# Nanobody mutations against a Leuconostoc DUF3892 protein

This site on a DUF3892 domain-containing protein from Leuconostoc posed a mixed chemical problem. Methionines and isoleucines on a helix and a strand lay beside aspartates and glutamates, so a binder had to cover nonpolar surface among charges that are costly to remove from water. All structures and binding outcomes here were computed, not measured.

Target sequence: MTKYYIYKVHYTDNHDQFDEVEVFRTIDGQKFSIKTTTKIKRDAMIEKMMAGVIFETIHQKFGSTKWYRGKEIIIDDDSYIKTESSVKKSDNLGRLPEY

Starting nanobody: QVQLVESGGGLVQPGGSLRLSCAASGSISSDYVMGWYRQAPGKQRELVAHITVGGSTFYADSVKGRFTISRDNAKNTVYLQMNSLKPEDTAVYYCNEKRVRRLGGGLIRYLGDGSWGQGTQVTVSS

Co-folded model of the target and the binder:
């Protein structure tokens, strides 16, 4: 099972959608390395999610070297990507560093 | 079990148009997502377009502005209107049902691929 941890996001100028995320990839869905990062475009992320790939946010507190898990990424019926249910027609990946 | 049958493929000259149909039958869930994929010789199968239960659409960059996906829920049929065809569009086109689970609040979870059709050949050549 392939799983990605999203630790950074790039939103479009109006913040309605993200266009890219930066992720750590897991092996077997459990362990990951912070040295193996990649960027995934929004359309590619949707395609992976449709194939059953799991995305989850991951966070690092200011001044800490520890990571803690956030929330699973879910998609709505209009293909907006979110960490929680919302009637708003926009992406929302929660609180992540932006680039 | 859902059965998917594609039709509408054929030989067409560059710049021409074709309309593909995918008819679904059998044990069809009202909560399904249909998509079109294509596979050219020597290449991996790629997503072309999909349409959700709510009617939202997605297109691969290579076909945006030229292809239109639509569906007729009463007929359990999904269409792919292909305009301005190019030799690069030559491929076997497959329709696919994506299995989903509704989570409430308008959210869905994709469970992976469900059923695939047999494919229909599209050839764009002079």
């Amino acid at each position: 099972m392939t799983k990605y941890y999203i630790y950074k996001v790039h939103y479009t100028d109006n913040h309605d959608q993200f266009d890219e995320v930066e992720v750590f990839r897991t092996i077997d869905g459990q362990k990951f390395s912070i040295k193996t990062t990649t960027k995934i475009k929004r359309d590619a992320m949707i395609e992976k999610m449709m194939a059953g790939v799991i995305f989850e946010t991951i966070h690092q507190k200011f001044g800490s070297t520890k990571w803690y898990r956030g929330k699973e990424i879910i998609i709505d019926d209009d293909s907006y990507i979110k960490t929680e249910s919302s009637v708003k027609k926009s992406d929302n990946l929660g609180r992540l560093p932006e680039y | 079990q859902v059965q998917l049958v594609e039709s509408g493929g054929g030989l067409v000259q560059p710049g021409g148009s074709l309309r593909l149909s995918c008819a679904a039958s059998g044990s069809i869930s009202s909560d399904y997502v249909m998509g079109w994929y294509r596979q050219a010789p020597g290449k991996q199968r790629e997503l072309v377009a999909h349409i959700t239960v709510g009617g939202s659409t997605f297109y691969a960059d290579s076909v945006k502005g030229r292809f239109t996906i639509s569906r007729d829920n009463a007929k359990n049929t999904v269409y792919l209107q292909m305009n301005s065809l190019k030799p690069e569009d030559t491929a076997v086109y497959y329709c696919n049902e994506k299995r989903v689970r509704r989570l409430g609040g308008g959210l869905i979870r994709y469970l992976g691929d469900g059923s695939w059709g047999q494919g229909t050949q599209v050839t764009v050549s002079s």

Numbering runs sequentially along each chain rather than by an antibody scheme, and residues belong to the binder unless marked as the target's. Each mutant was built on the running best, initially the starting nanobody.

## 1. T52A/L103I

T52 in CDR2 hydrogen-bonded to the backbone of target D77, and L103 in CDR3 lay against target I74. The variant was predicted to perform worse than the running best and was dropped. I103 kept its contact, but A52 had no steady partner. That loss may have outweighed gains elsewhere, including a salt bridge from R102 to target D77.

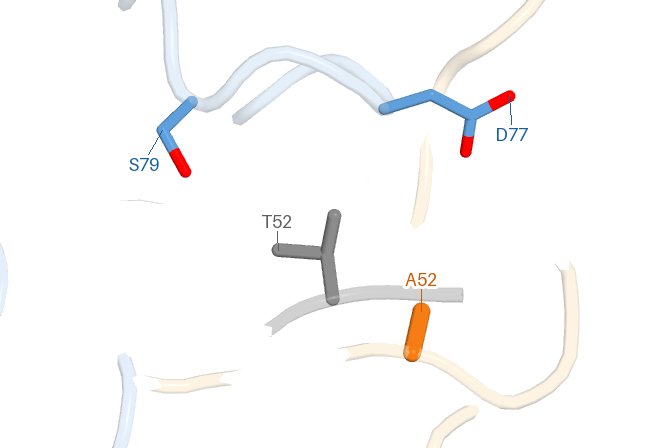
T52A near target D77 and S79, with the old side chain gray, the new one orange and target residues blue. These views use one predicted model apiece and draw its polar contacts as dashes; only those that persist from model to model count as bonds in the text.

## 2. S56T/F58L/D113Y

In CDR2, S56 hydrogen-bonded to target D78 and F58 rested against target D43, while D113 in CDR3 had no steady partner. Carrying these mutations, the binder was predicted to bind better, and it became the running best.

T56 only grazed target D78 and S79, and T52 lost its hydrogen bond, but L58 met target I46 and Y113 reached target A51. Added nonpolar contact with the helix plausibly helped, though no single mutation could be credited.

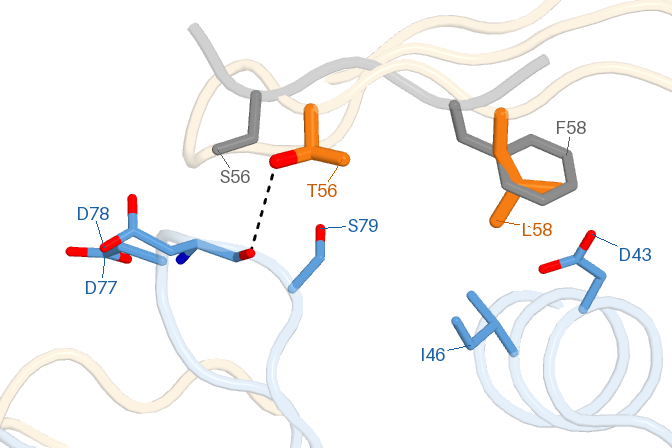
S56T and F58L with target D43, I46, D77, D78 and S79.

## 3. Y110F/L111Y

In CDR3, Y110 covered target M50 and I75, and L111 brushed target G52. The mutant was expected to bind less avidly than the running best and was set aside. Both new residues kept the same contacts, leaving the decline unexplained.

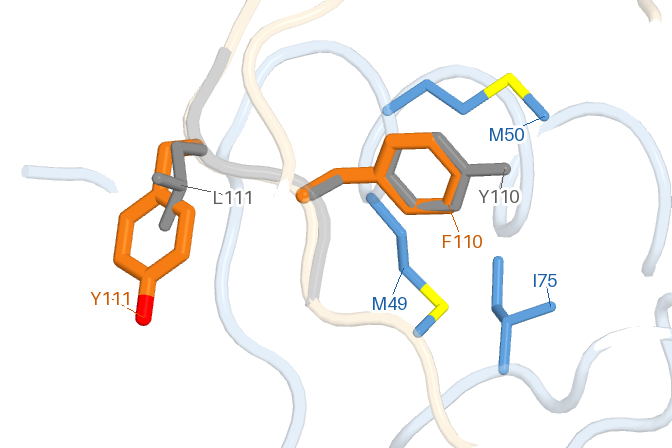
Y110F and L111Y with target M49, M50 and I75.

## 4. R101L/G106R

R101 in CDR3 had no steady target contact, while G106 shared a backbone hydrogen bond with target D77. The prediction was that the pair strengthened binding, and both were carried forward.

L101 stayed clear of the target, and R106 only skimmed target D77, S85, S86 and V87. T52 regained its hydrogen bond, L107 shifted from target I74 to I75, and L103 and G105 lost contacts. Moving a positive charge toward the acidic loop may have helped.

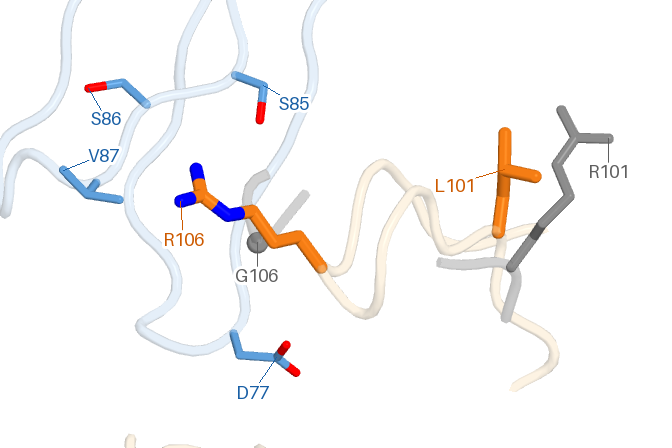
G106R and R101L with target D77, S85, S86 and V87.

## 5. R106K/L107R/I108T

R106 skimmed the target loops, L107 lay along target I75, D76 and D77, and I108 touched target I74 while pairing backbones with target I75. The mutations left the modelled hold far looser and were discarded.

T108 kept the backbone bond but lost target I74, R107 moved to target I74 and S85, and K106 paired backbones with target D77. Backbone bonds alone apparently could not sustain this stretch.

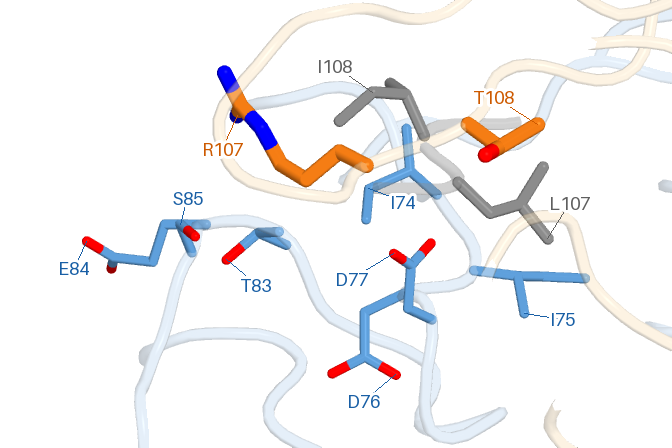
L107R and I108T with target I74 to D77 and T83 to S85.

## 6. V33N/H50I/T52R

V33 in CDR1 had no steady partner, H50 in CDR2 leaned on target M50, and T52 bonded to target D77. The variant was predicted to perform far worse than the running best and was dropped. No reliable binding arrangement emerged, so crowding by the long arginine remained only a possibility.

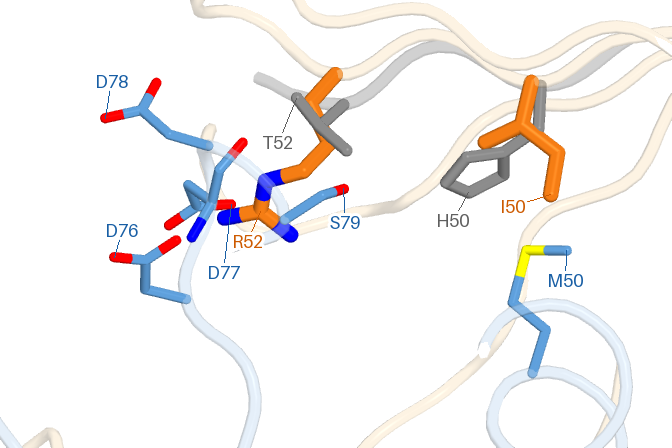
T52R and H50I overlaid on the earlier design's pose, with target M50 and D76 to S79.

## 7. T52V/L107S

T52 and the backbone of L107 both hydrogen-bonded to target D77, and L107 also contacted target I75 and D76. Carrying this pair, the binder was predicted to bind about like the running best, which stayed in place.

V52 met target D78, S107 hydrogen-bonded to target S85, and V53 and G54 engaged target D77. These replacement contacts probably offset the losses.

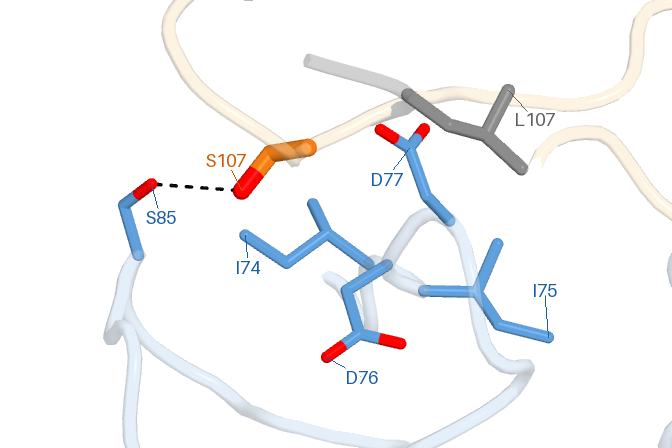
L107S with target I74 to D77 and S85.

## 8. G105A/R106P/R109N

G105 and R106 lightly touched target D77, while R109 formed a salt bridge with target E72. The mutant was expected to bind far less avidly and was rejected. Its placement was uncertain. Asparagine could not supply the salt bridge, and proline may have distorted CDR3.

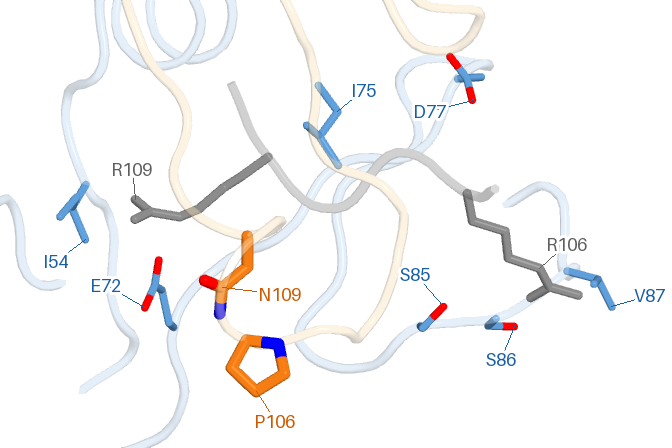
R109N and R106P overlaid on the earlier design's pose, with target residues including E72, D77 and S85.

## 9. T56S/L58K/L107R

T56 bonded to the backbone of target D78, L58 contacted target D43 and I46, and L107 lined target I75 to D77. The prediction was that these mutations greatly weakened binding, and none was kept.

S56 hydrogen-bonded to target D77 and D78, R107 lay against target I74 and S85, and K58 left the helix, merely grazing target S79. New polar contacts apparently did not repay the lost helix packing and the broken bridge between R102 and target D77.

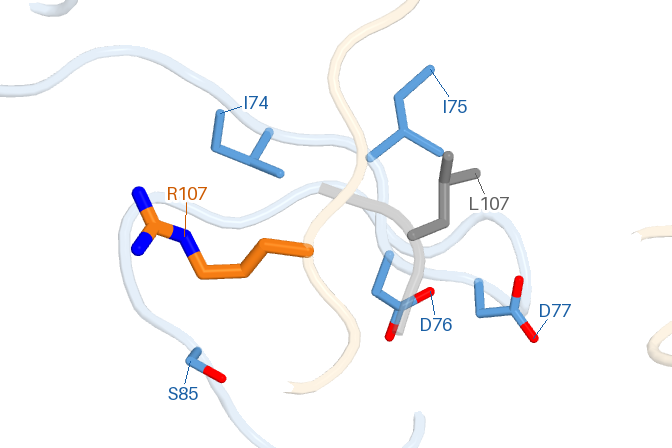
L107R with target I74 to D77 and S85.

## 10. V33S/T56V/G112N

V33 had no steady partner, T56 bonded to target D78, and G112 in CDR3 brushed target M50 to G52. The mutations left the predicted hold far looser and were dropped. Without a dependable complex, the loss of the T56 hydroxyl could not be separated from possible changes in loop shape.

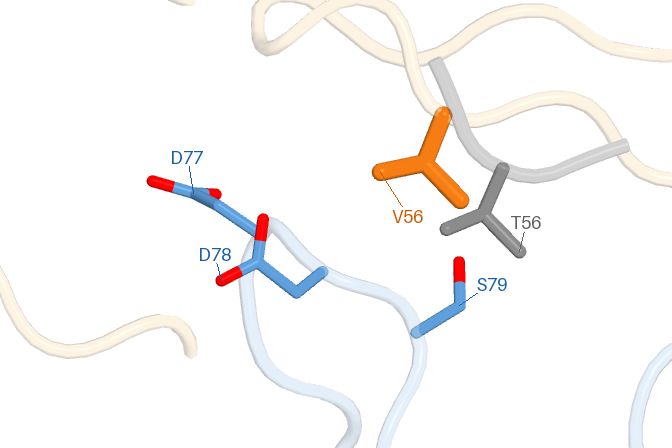
T56V with target D77, D78 and S79.

## 11. R102E/L107I

R102 in CDR3 formed a salt bridge with target D77, which L107 also contacted. The variant was predicted to perform far worse and was discarded. It found no convincing position on the target. Charge reversal plausibly turned attraction into repulsion, although the branching of isoleucine may also have mattered.

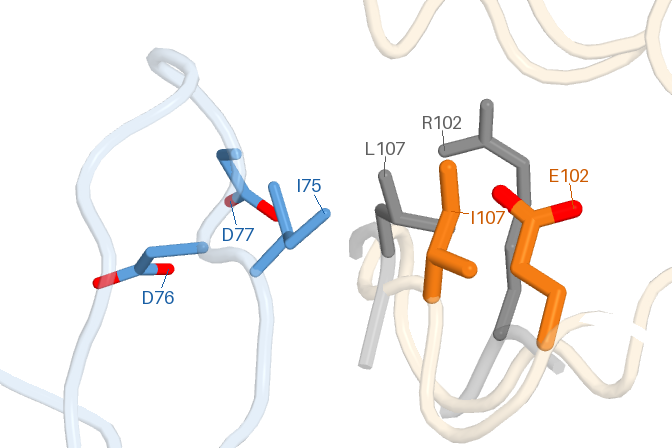
L107I and R102E with target I75, D76 and D77.

## 12. L58K/L107R

L58 sat against target D43 and I46, and L107 against target I75 to D77. Carrying both mutations, the binder was predicted to bind far worse and was not kept. Its geometry was unresolved, but the result showed that the pair from mutant 9 was damaging in the model even without T56S.

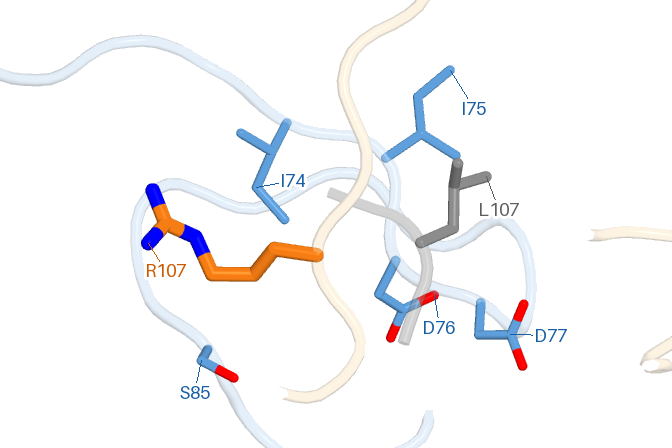
L107R beside target I74 to D77 and S85.

## 13. L58K/L107R/Y113V

The same leucines, on the target's helix and strand, were changed along with Y113, which covered target A51. The mutant was expected to bind far less avidly and was rejected. No trustworthy complex formed. The two charged substitutions already sufficed for a large decline, so little could be inferred about Y113V.

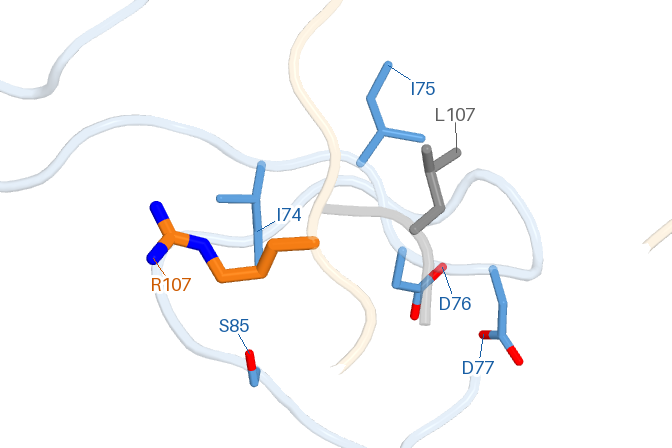
L107R among target I74 to D77 and S85.

## 14. G54D/L107F/Y110K

G54 in CDR2 grazed target D77 and D78, L107 lined target I75 to D77, and Y110 covered target M49, M50 and I75. The prediction was much weaker binding, and the set was dropped.

The binder could not be placed reliably. Possible causes included an aspartate facing aspartates, a bulky ring at 107 and a charge on the nonpolar patch.

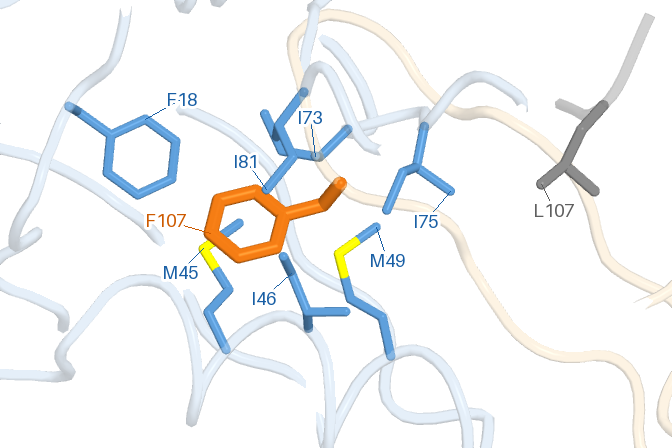
L107F overlaid on the earlier design's pose, with target residues including I46, M49, I73 and I75.

## 15. V33A/T52S

V33 made no steady contact, and T52 bonded to the backbone of target D77. The pair left the computed hold far looser and was discarded.

A33 still had no partner, while S52, V53 and G54 hydrogen-bonded to target D78 and R102 lost its salt bridge. The shift suggested that V33 might support the binding loops from within the nanobody.

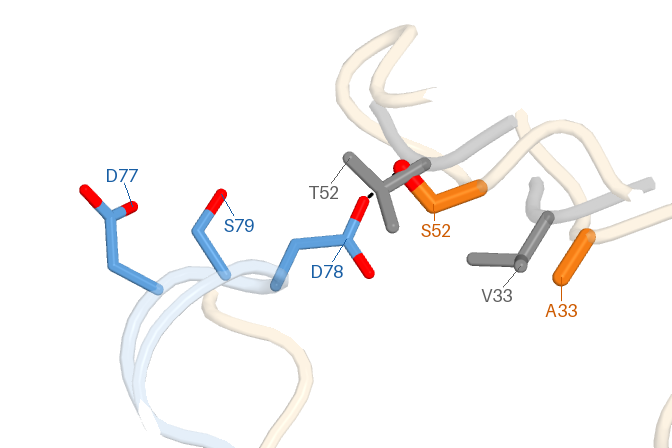
T52S and V33A with target D77, D78 and S79.

## 16. T56S/L58Y/K98Q

T56 contacted target D78 and S79, L58 met target D43 and I46, and K98 in CDR3 lay against target M50. The variant was predicted to perform far worse and was set aside. Its contacts could not be read with confidence. Tyrosine may have fitted the helix poorly, or glutamine may have covered the methionine less well.

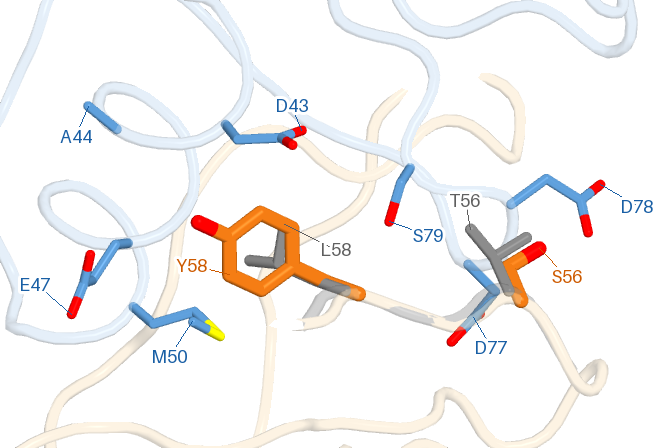
L58Y and T56S overlaid on the earlier design's pose, with target residues including D43, E47, M50 and D78.

## 17. L107I/Y110F/L111W

L107 lined target I75 to D77, Y110 covered target M49, M50 and I75, and L111 brushed target G52. Carrying these mutations, the binder was predicted to bind far worse and was dropped. No credible arrangement emerged. All three replacements were hydrophobic, suggesting that shape or the tyrosine hydroxyl mattered too.

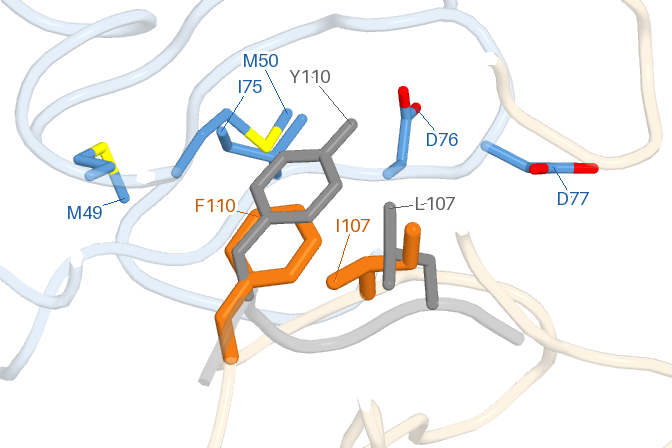
Y110F and L107I with target M49, M50 and I75 to D77.

## 18. T52S/V100I/G105E

T52 bonded to the backbone of target D77, G105 grazed the same residue, and V100 in CDR3 had no steady partner. The mutant was expected to bind more avidly and became the running best.

S52 kept the hydrogen bond, I100 made no steady contact, and E105 remained peripheral. V53 and G54 engaged target D77 and L103 regained target I74, while L107 let go of target I75 and D77. The gain may have come from the loops resettling. Since T52S was tolerated here, V33A became the likelier cause of the decline in mutant 15.

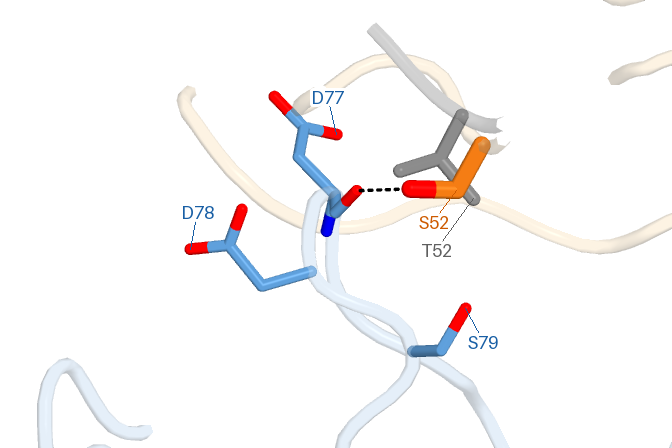
T52S with target D77, D78 and S79.

## The resulting design

Mutant 18 was the best overall, with far better predicted binding than the start and a confidently modelled interface. It carried T52S/S56T/F58L/V100I/R101L/G105E/G106R/D113Y.

Final sequence: QVQLVESGGGLVQPGGSLRLSCAASGSISSDYVMGWYRQAPGKQRELVAHISVGGTTLYADSVKGRFTISRDNAKNTVYLQMNSLKPEDTAVYYCNEKRILRLGERLIRYLGYGSWGQGTQVTVSS

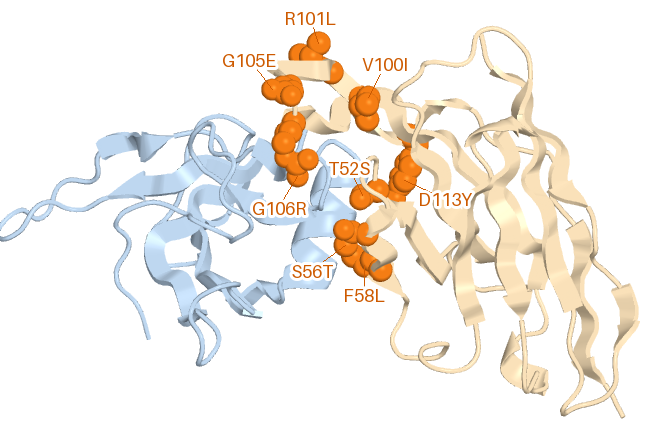
The final complex, with the target pale blue, the binder pale orange and side chains that differ from the start as orange spheres.

## What the predictions favored

On the target's helix, the predictions favored nonpolar coverage: leucine at 58 against target I46, tyrosine at 110 over target M49, M50 and nearby I75, and tyrosine at 113 on target A51. H50 and K98 flanked target M50. Along the strand, they favored L103 and L107 against target I74, with I108 pairing backbones with target I75.

Around target D77 and D78, the preferred residues were small and able to hydrogen-bond: serine or threonine at 52, glycine at 54 through its backbone, and threonine at 56. Basic residues suited positions with an acidic partner, as K64, R102, R106 and R109 bridged to target D43, D77, D78 and E72, respectively.

The predictions disfavored sets that replaced V33 or Y110, removed the arginine at 102 or 109, put lysine at 58, or put arginine, isoleucine or phenylalanine at 107, where serine was tolerated. These mutations all came in combinations, so individual blame remained an inference. Although the site was acidic, positive charge was no general remedy, and it appeared to help only where it left the nonpolar packing largely intact.